# Substitutions in a Minibinder Against an Oscillospiraceae Flavodoxin Domain

The target is a flavodoxin domain-containing protein from Oscillospiraceae.

Target sequence: MTNIAVVYCSRYGSTKQYAQWLAEDLGADLYDVRRVYKEKLETYDTIVFGGGLYYGVIKGLSRLKRNYASIRESNLVVFAVGLTPPENKKLLDNVAQGNLSPAMRKKAGFFYLVGSTDYDKLGPFHKLFMKKYRGQEPAPLSRESLAPIEECVRSFEQEGPKEA

Starting binder: SPGLTKEEKEKQMAELLKDAKEYLKENPDATFLNLKKVVIEILRERGKDKYIAYIEEVFDSSDFADLL

A model of the two together, with the target as the first chain:
Amino acid sequence: MTNIAVVYCSRYGSTKQYAQWLAEDLGADLYDVRRVYKEKLETYDTIVFGGGLYYGVIKGLSRLKRNYASIRESNLVVFAVGLTPPENKKLLDNVAQGNLSPAMRKKAGFFYLVGSTDYDKLGPFHKLFMKKYRGQEPAPLSRESLAPIEECVRSFEQEGPKEA
Amino acid sequence: SPGLTKEEKEKQMAELLKDAKEYLKENPDATFLNLKKVVIEILRERGKDKYIAYIEEVFDSSDFADLL
Repeated sequence: MTNIAVVYCSRYGSTKQYAQWLAEDLGADLYDVRRVYKEKLETYDTIVFGGGLYYGVIKGLSRLKRNYASIRESNLVVFAVGLTPPENKKLLDNVAQGNLSPAMRKKAGFFYLVGSTDYDKLGPFHKLFMKKYRGQEPAPLSRESLAPIEECVRSFEQEGPKEA
Repeated sequence: SPGLTKEEKEKQMAELLKDAKEYLKENPDATFLNLKKVVIEILRERGKDKYIAYIEEVFDSSDFADLL
């Protein structure tokens, strides 16, 4: 059985909610990226990092990248949370290329999840933009959308010889 | 900057929202980043640079992705 850490960077719910569900489903330990030390992360076989997108940048990932040498032997999964529809494959490519080093891209699984927000709490420019281009209230978060991430993480447990 | 009153912020916001709405109407493929850049440039063109930090905070105040 492998040790799994789920590490998140979030102030407002969507990314943290996804991270909490992942930790429950995977039997993983859960960490806020601002409160976990690299020496602790070194003890995990698999690290799942999640952050919200902020103008194409995955929040909090820079802390993980700064210490990448400490975790380079761990399996790595990165997920981004955003409001852009997931059908935009160019966005997914740009986010992966802009946020993951070449070494990370060769090794890490990368995933994108649609976040949710209370429309009434959006700032005035966000409301204007969402109304103009989406015309719809954000959908609720889907726990089912985690299945590809969970399948990826579980595949790491099967890469070696079957355990006796 | 320090020194902006609530009334000054609200007046400037109302003007910029009107400009933003017109921009989006004329530019149906604009990204949210395009909108931010245009609003900041409007402030510069009008000599209202003291509002730039405040308006950037308004654009950046949420925990969500770019709307590319």

All structures and binding changes described here are computed predictions, and none has been checked by measurement.

## 1. A65H

With A65H, in the binder's C-terminal loop, predicted binding is improved. Ala65 only grazes target Leu53 and Tyr54, and histidine sits just as loosely by target Gly52, Leu53 and Lys59. Elsewhere, the backbone of binder Pro28 gains a hydrogen bond to target Lys132, while binder Asp60 stops packing on target Tyr54. The histidine's own contacts do not explain the gain. This design becomes the parent for further changes.

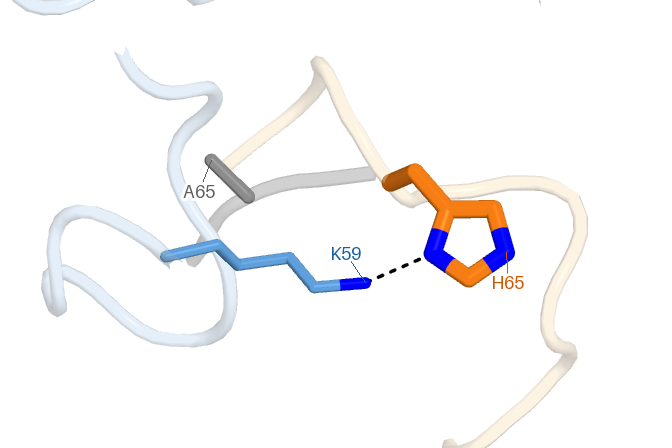
A65H near target Lys59, with the earlier binder laid onto the new pose; old side chains are gray, new ones orange and target residues blue. Dashes in these pictures mark polar contacts in a single prediction; the description keeps to bonds found in a majority of the models.

## 2. F64E/D66G

F64E/D66G alters the same loop, and computed binding goes up. Phe64 packs on target His126, whereas Glu64 hydrogen-bonds to target Ser10 and the backbone of Arg11, Tyr12 and Gly13. Such loops often cradle anions, making them a plausible home for a carboxylate. Position 66 makes only light contact either way, though glycine may let the chain turn. Binder His65 now engages target Thr117 and Lys121, and binder Leu67 packs on target Gly52. The credit cannot be divided here, and both substitutions are carried forward.

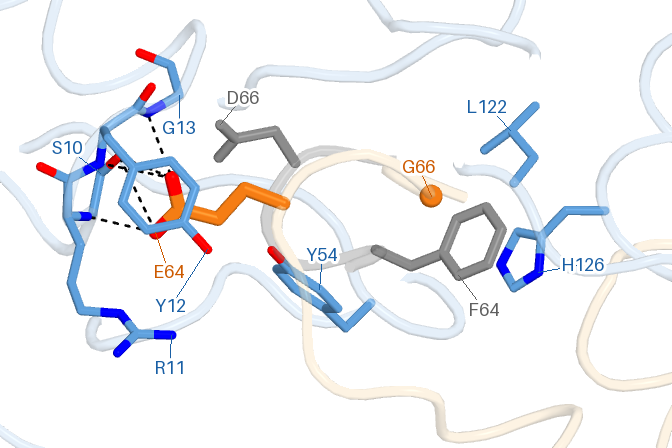
F64E/D66G with target Ser10, Arg11, Tyr12, Gly13, Tyr54, Leu122 and His126.

## 3. P28Y

P28Y, in the loop after binder helix 1, makes predicted binding much weaker. The parent's Pro28 backbone hydrogen-bonds to target Lys132, but the variant has no reliable docked arrangement. Proline's rigidity may help shape this loop, so Pro28 stays.

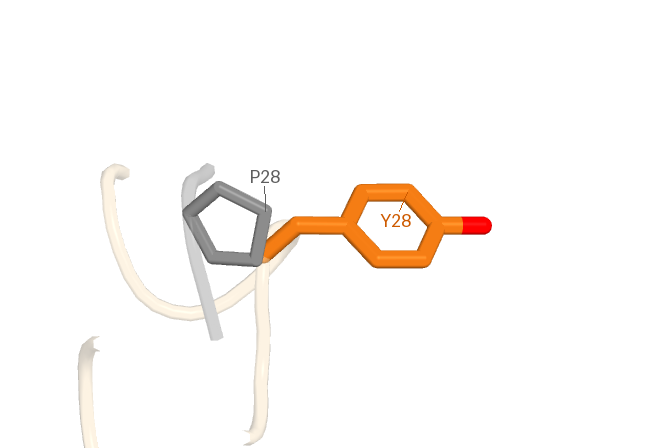
P28Y laid onto the parent's pose, with no target residue near enough to draw.

## 4. E64L

For E64L, predicted binding is reduced. Leucine cannot accept hydrogen bonds from the target's Ser10 loop and merely brushes target Leu53 and Tyr54. Binder Gly66 and Leu67 find new backbone partners, but His65 loses its hold. This single substitution suggests that glutamate contributes in its own right, and it is retained.

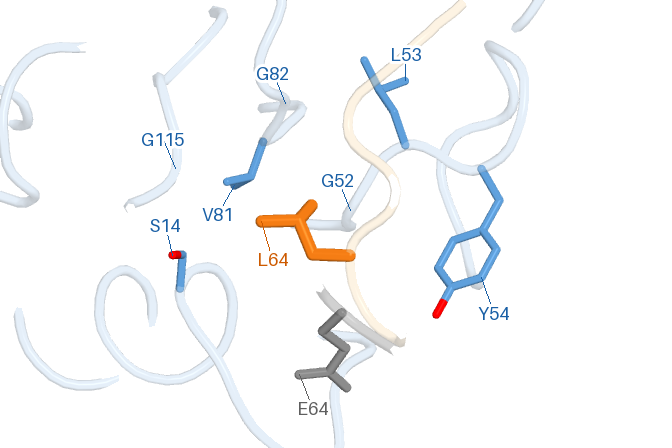
E64L among target Ser14, Gly52, Leu53, Tyr54, Val81, Gly82 and Gly115.

## 5. F32E/E64F

F32E/E64F changes binder helix 2 and the C-terminal loop, and computed binding drops sharply. Phe32 lies against target Tyr55, Phe125, His126 and Phe129. Glu32 hydrogen-bonds to His126 but loses Phe125 and brings charge into an aromatic cluster. Phe64 leaves the target's Ser10 loop for Leu83 and Thr117, and the pose shifts. Either substitution could be responsible, and neither is kept.

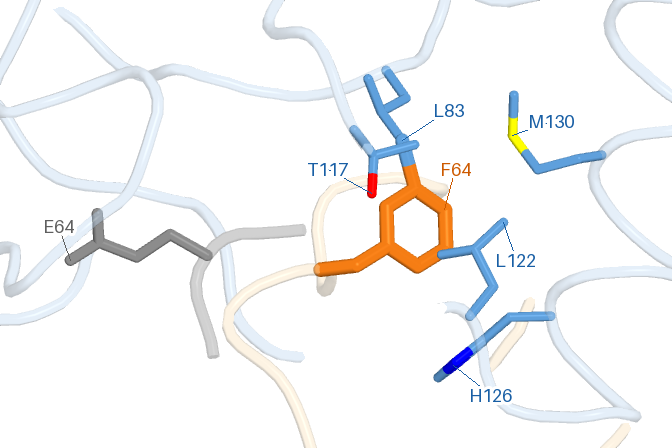
E64F with target Leu83, Thr117, Leu122, His126 and Met130, the parent laid onto the new pose.

## 6. A30S/L67E

With A30S/L67E, affecting two binder loops, the modelled interaction gets much weaker. Ser30 loses alanine's backbone hydrogen bond to target Lys132. Leu67 packs on target Gly52, Gly82 and Leu83 and pairs with the Leu83 backbone, all of which Glu67 trades for a hydrogen bond to target Thr15. That looks a poor exchange on a nonpolar surface, although the two effects cannot be separated. The parent stands.

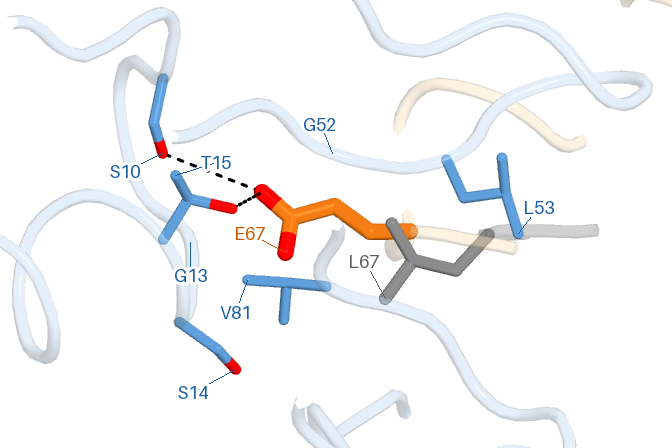
L67E with target Ser10, Gly13, Ser14, Thr15, Gly52, Leu53 and Val81.

## 7. L35Q

L35Q, in binder helix 2, greatly reduces predicted binding. Leu35 rests on target Phe129, while the glutamine variant cannot be placed with confidence. An amide is probably too polar beside this ring, and leucine remains.

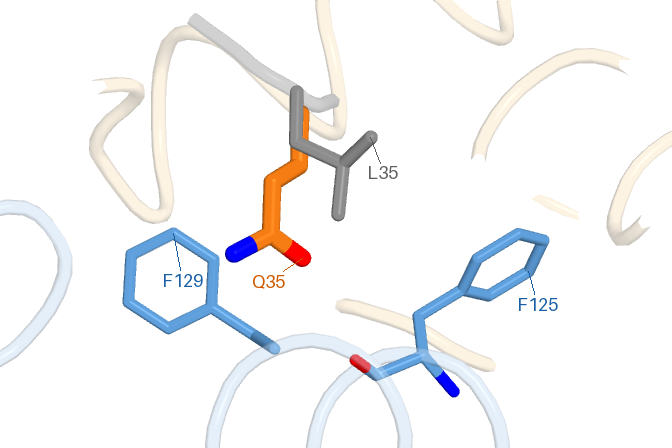
L35Q laid onto the parent's pose beside target Phe125 and Phe129.

## 8. F32L

After F32L, predicted binding is far weaker. Leucine still reaches target Tyr55, His126 and Phe129, but misses Phe125. Binder Glu64 also loses its bonds to target Ser10 and Arg11. Hydrophobicity alone seems insufficient at position 32, where the broad ring is retained.

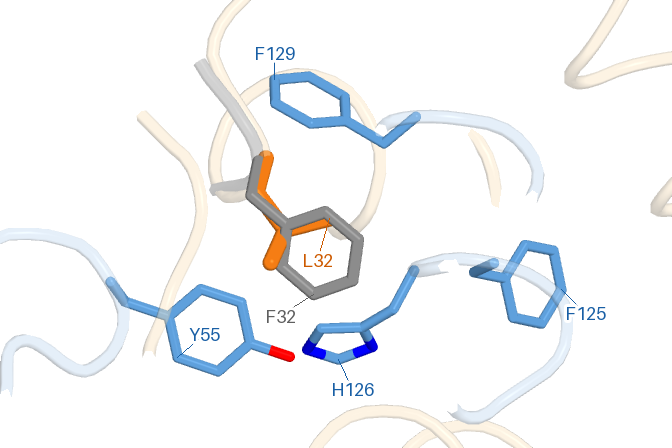
F32L among target Tyr55, Phe125, His126 and Phe129.

## 9. K36W

K36W, also in helix 2, sends computed binding steeply down. Lys36 packs on target Tyr55, presumably through its flexible carbon chain, whereas tryptophan hardly meets it. Binder Leu33 also loses Tyr55, and binder Met13 loses target Pro124. The rigid indole may fit badly here, and it is not adopted.

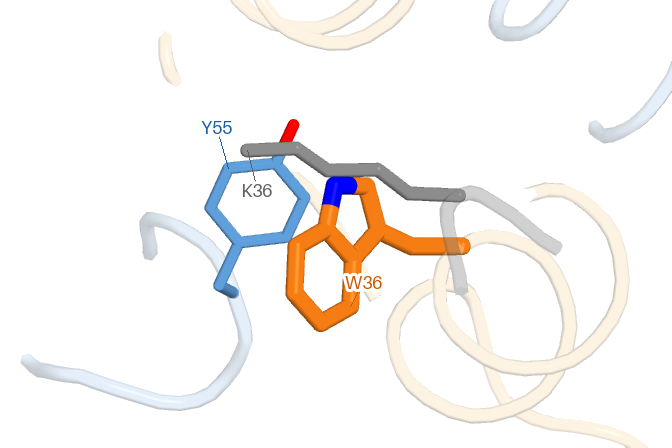
K36W beside target Tyr55.

## 10. V58R

With V58R in binder helix 3, the modelled interaction gets weaker. Valine covers target Pro124 and Phe125, while arginine keeps only Phe125. Binder Glu64 also loses part of its grip on the target's Ser10 loop. A compact nonpolar group appears to suit this patch better, so valine stays.

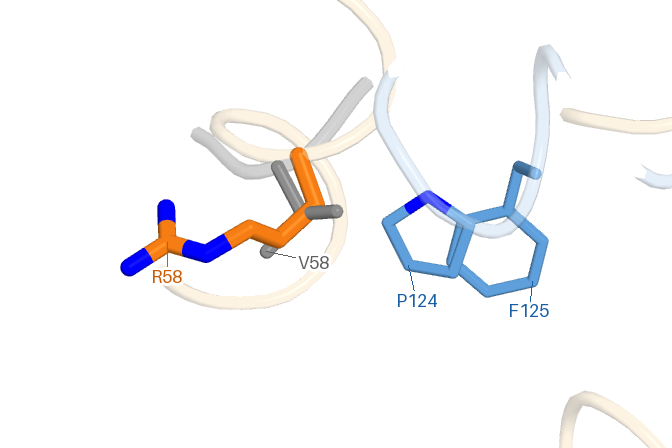
V58R beside target Pro124 and Phe125.

## 11. L33K/E64Q

For L33K/E64Q, predicted binding is greatly reduced. In helix 2, Lys33 gives up most of leucine's packing on target Tyr55. Gln64 leaves the target's Ser10 loop for Leu122, and binder His65 loses its contacts. Glutamine has nearly glutamate's shape, which hints that charge matters, but the second substitution clouds that inference. Both are discarded.

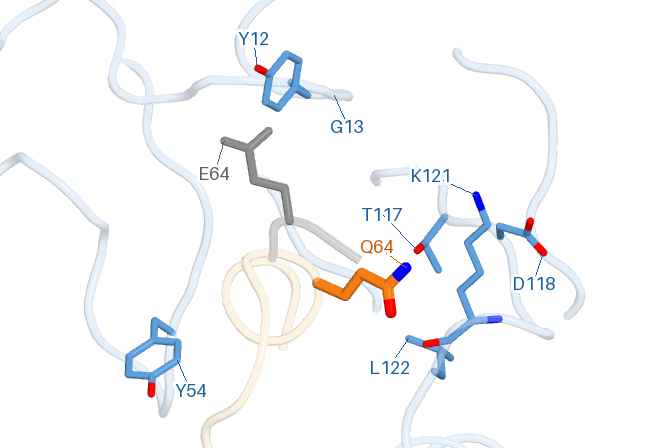
E64Q with target Tyr12, Gly13, Tyr54, Thr117, Asp118, Lys121 and Leu122.

## 12. F32V

F32V makes computed binding fall a long way. Like glutamate and leucine here, valine touches target Tyr55, His126 and Phe129 without reaching Phe125. The backbone bonds from binder Ala30 to target Lys132 and binder Leu68 to target Gly56 also disappear. Phenylalanine, which is kept, seems necessary to span the cluster.

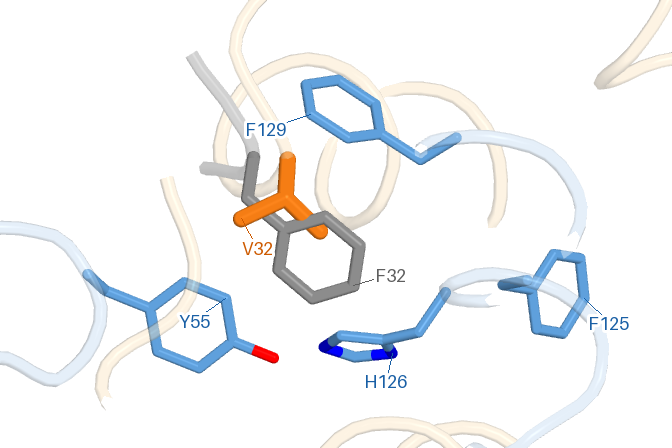
F32V among target Tyr55, Phe125, His126 and Phe129.

## 13. L67V

L67V shortens a side chain in the C-terminal loop, and predicted binding is much weaker. Valine still packs on target Gly82 and Leu83 but loses Gly52, and its backbone bonds to target Tyr54 instead of Leu83. Binder Glu64 lets go of target Ser10. Leucine's reach may keep the loop in register, and the parent is retained.

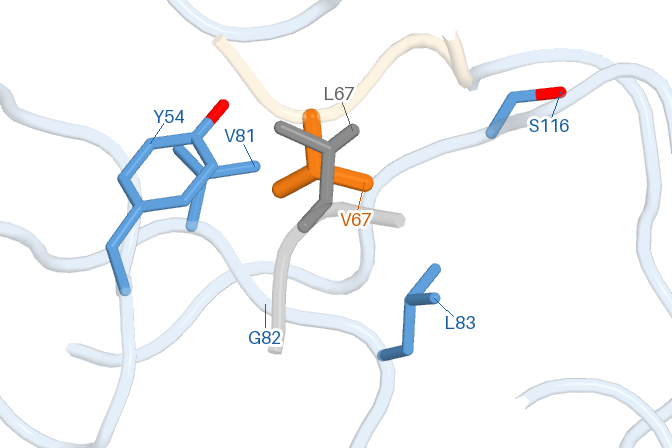
L67V with target Tyr54, Val81, Gly82, Leu83 and Ser116, the parent laid onto the new pose.

## 14. L68Y

With L68Y at the binder's C-terminus, computed binding goes down markedly. Leu68 packs on target His126, Phe129 and Met130 and forms backbone bonds with target Leu53 and Gly56. Tyrosine moves to target Leu91, and binder Glu64 loses its bonds to the target backbone. The larger, more polar group probably cannot occupy leucine's niche, so Leu68 stays.

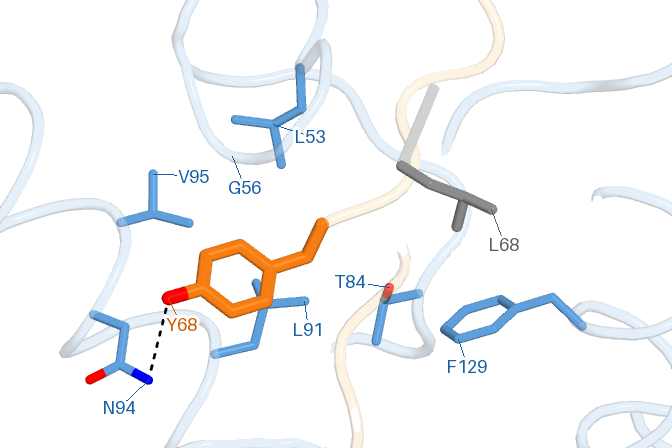
L68Y with target Leu53, Gly56, Thr84, Leu91, Asn94, Val95 and Phe129.

## 15. F59N

F59N, in binder helix 3, leaves the modelled interaction far weaker. Phe59 packs on target Phe125, and its backbone hydrogen-bonds to target Tyr55. Asparagine only skims target Phe125 and His126, while binder Val58 and Asp60 also lose contacts. New bonds from binder Ser62 apparently cannot make up for these losses, and the substitution is dropped.

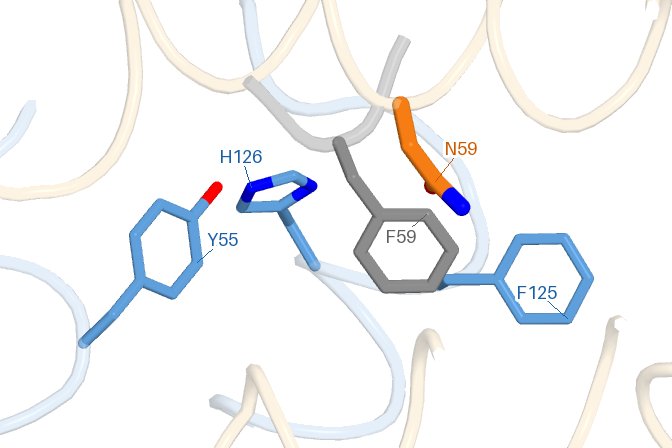
F59N with target Tyr55, Phe125 and His126.

## 16. L35K

Predicted binding with L35K is greatly reduced. As with glutamine, no dependable complex emerges to replace the one with leucine against target Phe129. Both results suggest that position 35 needs a nonpolar group, for the interface or the binder's own fold. The parent stands.

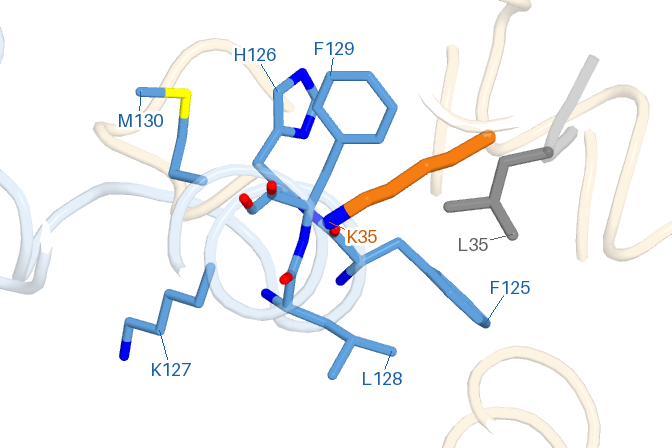
L35K laid onto the parent's pose beside target Phe125 through Met130.

## 17. A30G

With A30G, in the loop before helix 2, computed binding goes down sharply, and the binder's placement becomes uncertain. Glycine could in principle keep alanine's backbone bond to target Lys132. Since that bond is also lost in the Ser30 design, alanine may favor the loop shape that presents it. Ala30 is kept.

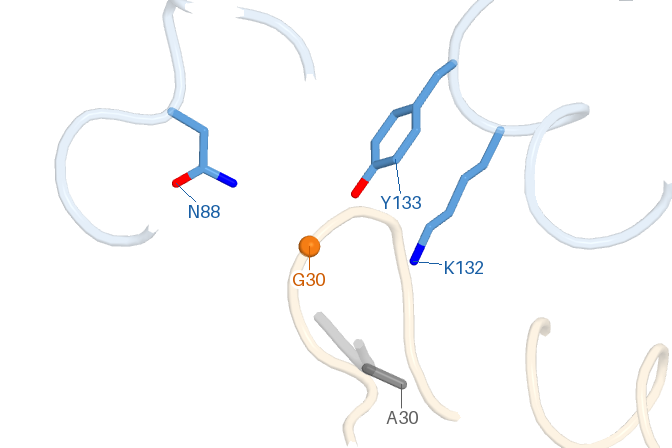
A30G laid onto the parent's pose near target Asn88, Lys132 and Tyr133.

## 18. L4I

For L4I, near the binder's N-terminus, predicted binding is improved. Neither residue makes lasting contact with the target. Elsewhere, binder Ser62 gains hydrogen bonds to target His126 and the Gly123 backbone, while binder Leu67 stops packing on target Leu83. No direct contact explains how position 4 brings this about. The design becomes the parent.

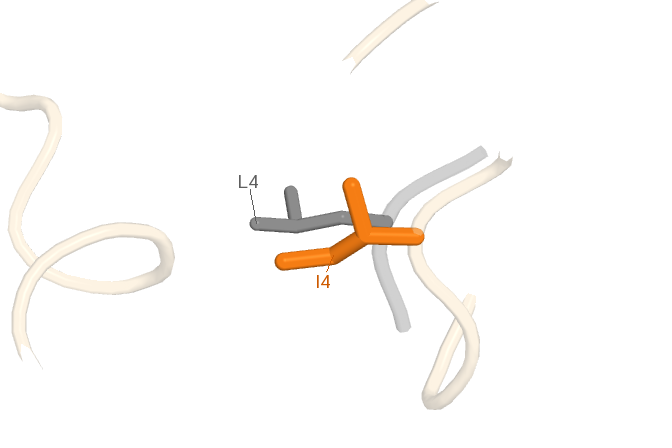
L4I, with no target residue near enough to draw.

## 19. E64K

E64K reverses a charge, and predicted binding is weaker. Glutamate's network with the target's Ser10 loop disappears, and lysine finds no stable partner. Binder Asp63 also loses its bond to target Tyr12. Like phenylalanine, leucine and glutamine, lysine does not occupy this site, consistent with a preference for an anion. Glu64 is retained.

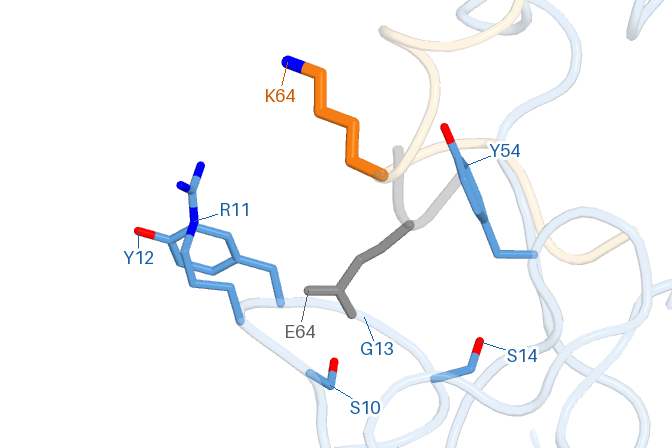
E64K with target Ser10 through Ser14 and Tyr54.

## What the target favors

The best design is design 18, carrying L4I/F64E/A65H/D66G. Its predicted binding is much stronger than that of the starting binder, and its interface is modelled with confidence.

Final sequence: SPGITKEEKEKQMAELLKDAKEYLKENPDATFLNLKKVVIEILRERGKDKYIAYIEEVFDSSDEHGLL

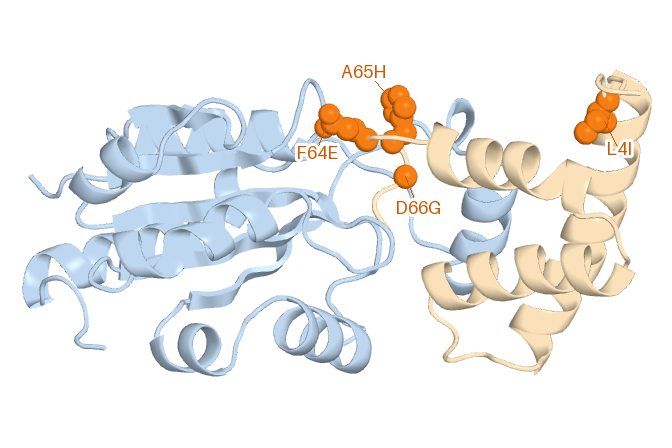
The final complex, with the target pale blue, the binder pale orange and the side chains that differ from the start as orange spheres.

The predictions favor nonpolar packing around target Tyr55, Pro124, Phe125 and Phe129. On the binder, that means phenylalanine at 32 and 59, leucine at 35, valine at 58 and a slender side chain such as lysine at 36. Binder Met13, Leu16, Leu17, Ala20, Leu24 and Val39 also cover this surface, though they are not varied here. Pro28 and Ala30 appear to shape the backbone that meets target Lys132.

In the binder's C-terminal loop, the models favor glutamate at 64 for the target's Ser10 to Gly13 segment, and leucines at 67 and 68 for packing and backbone pairing. Gly66 is supported only together with Glu64, and the gains with His65 and Ile4 lack a direct explanation.

The predictions disfavor polar groups at binder positions 35, 58 and 59, smaller side chains at 32 and 67, bulky rings at 28, 36 and 68, and loss of the carboxylate at 64.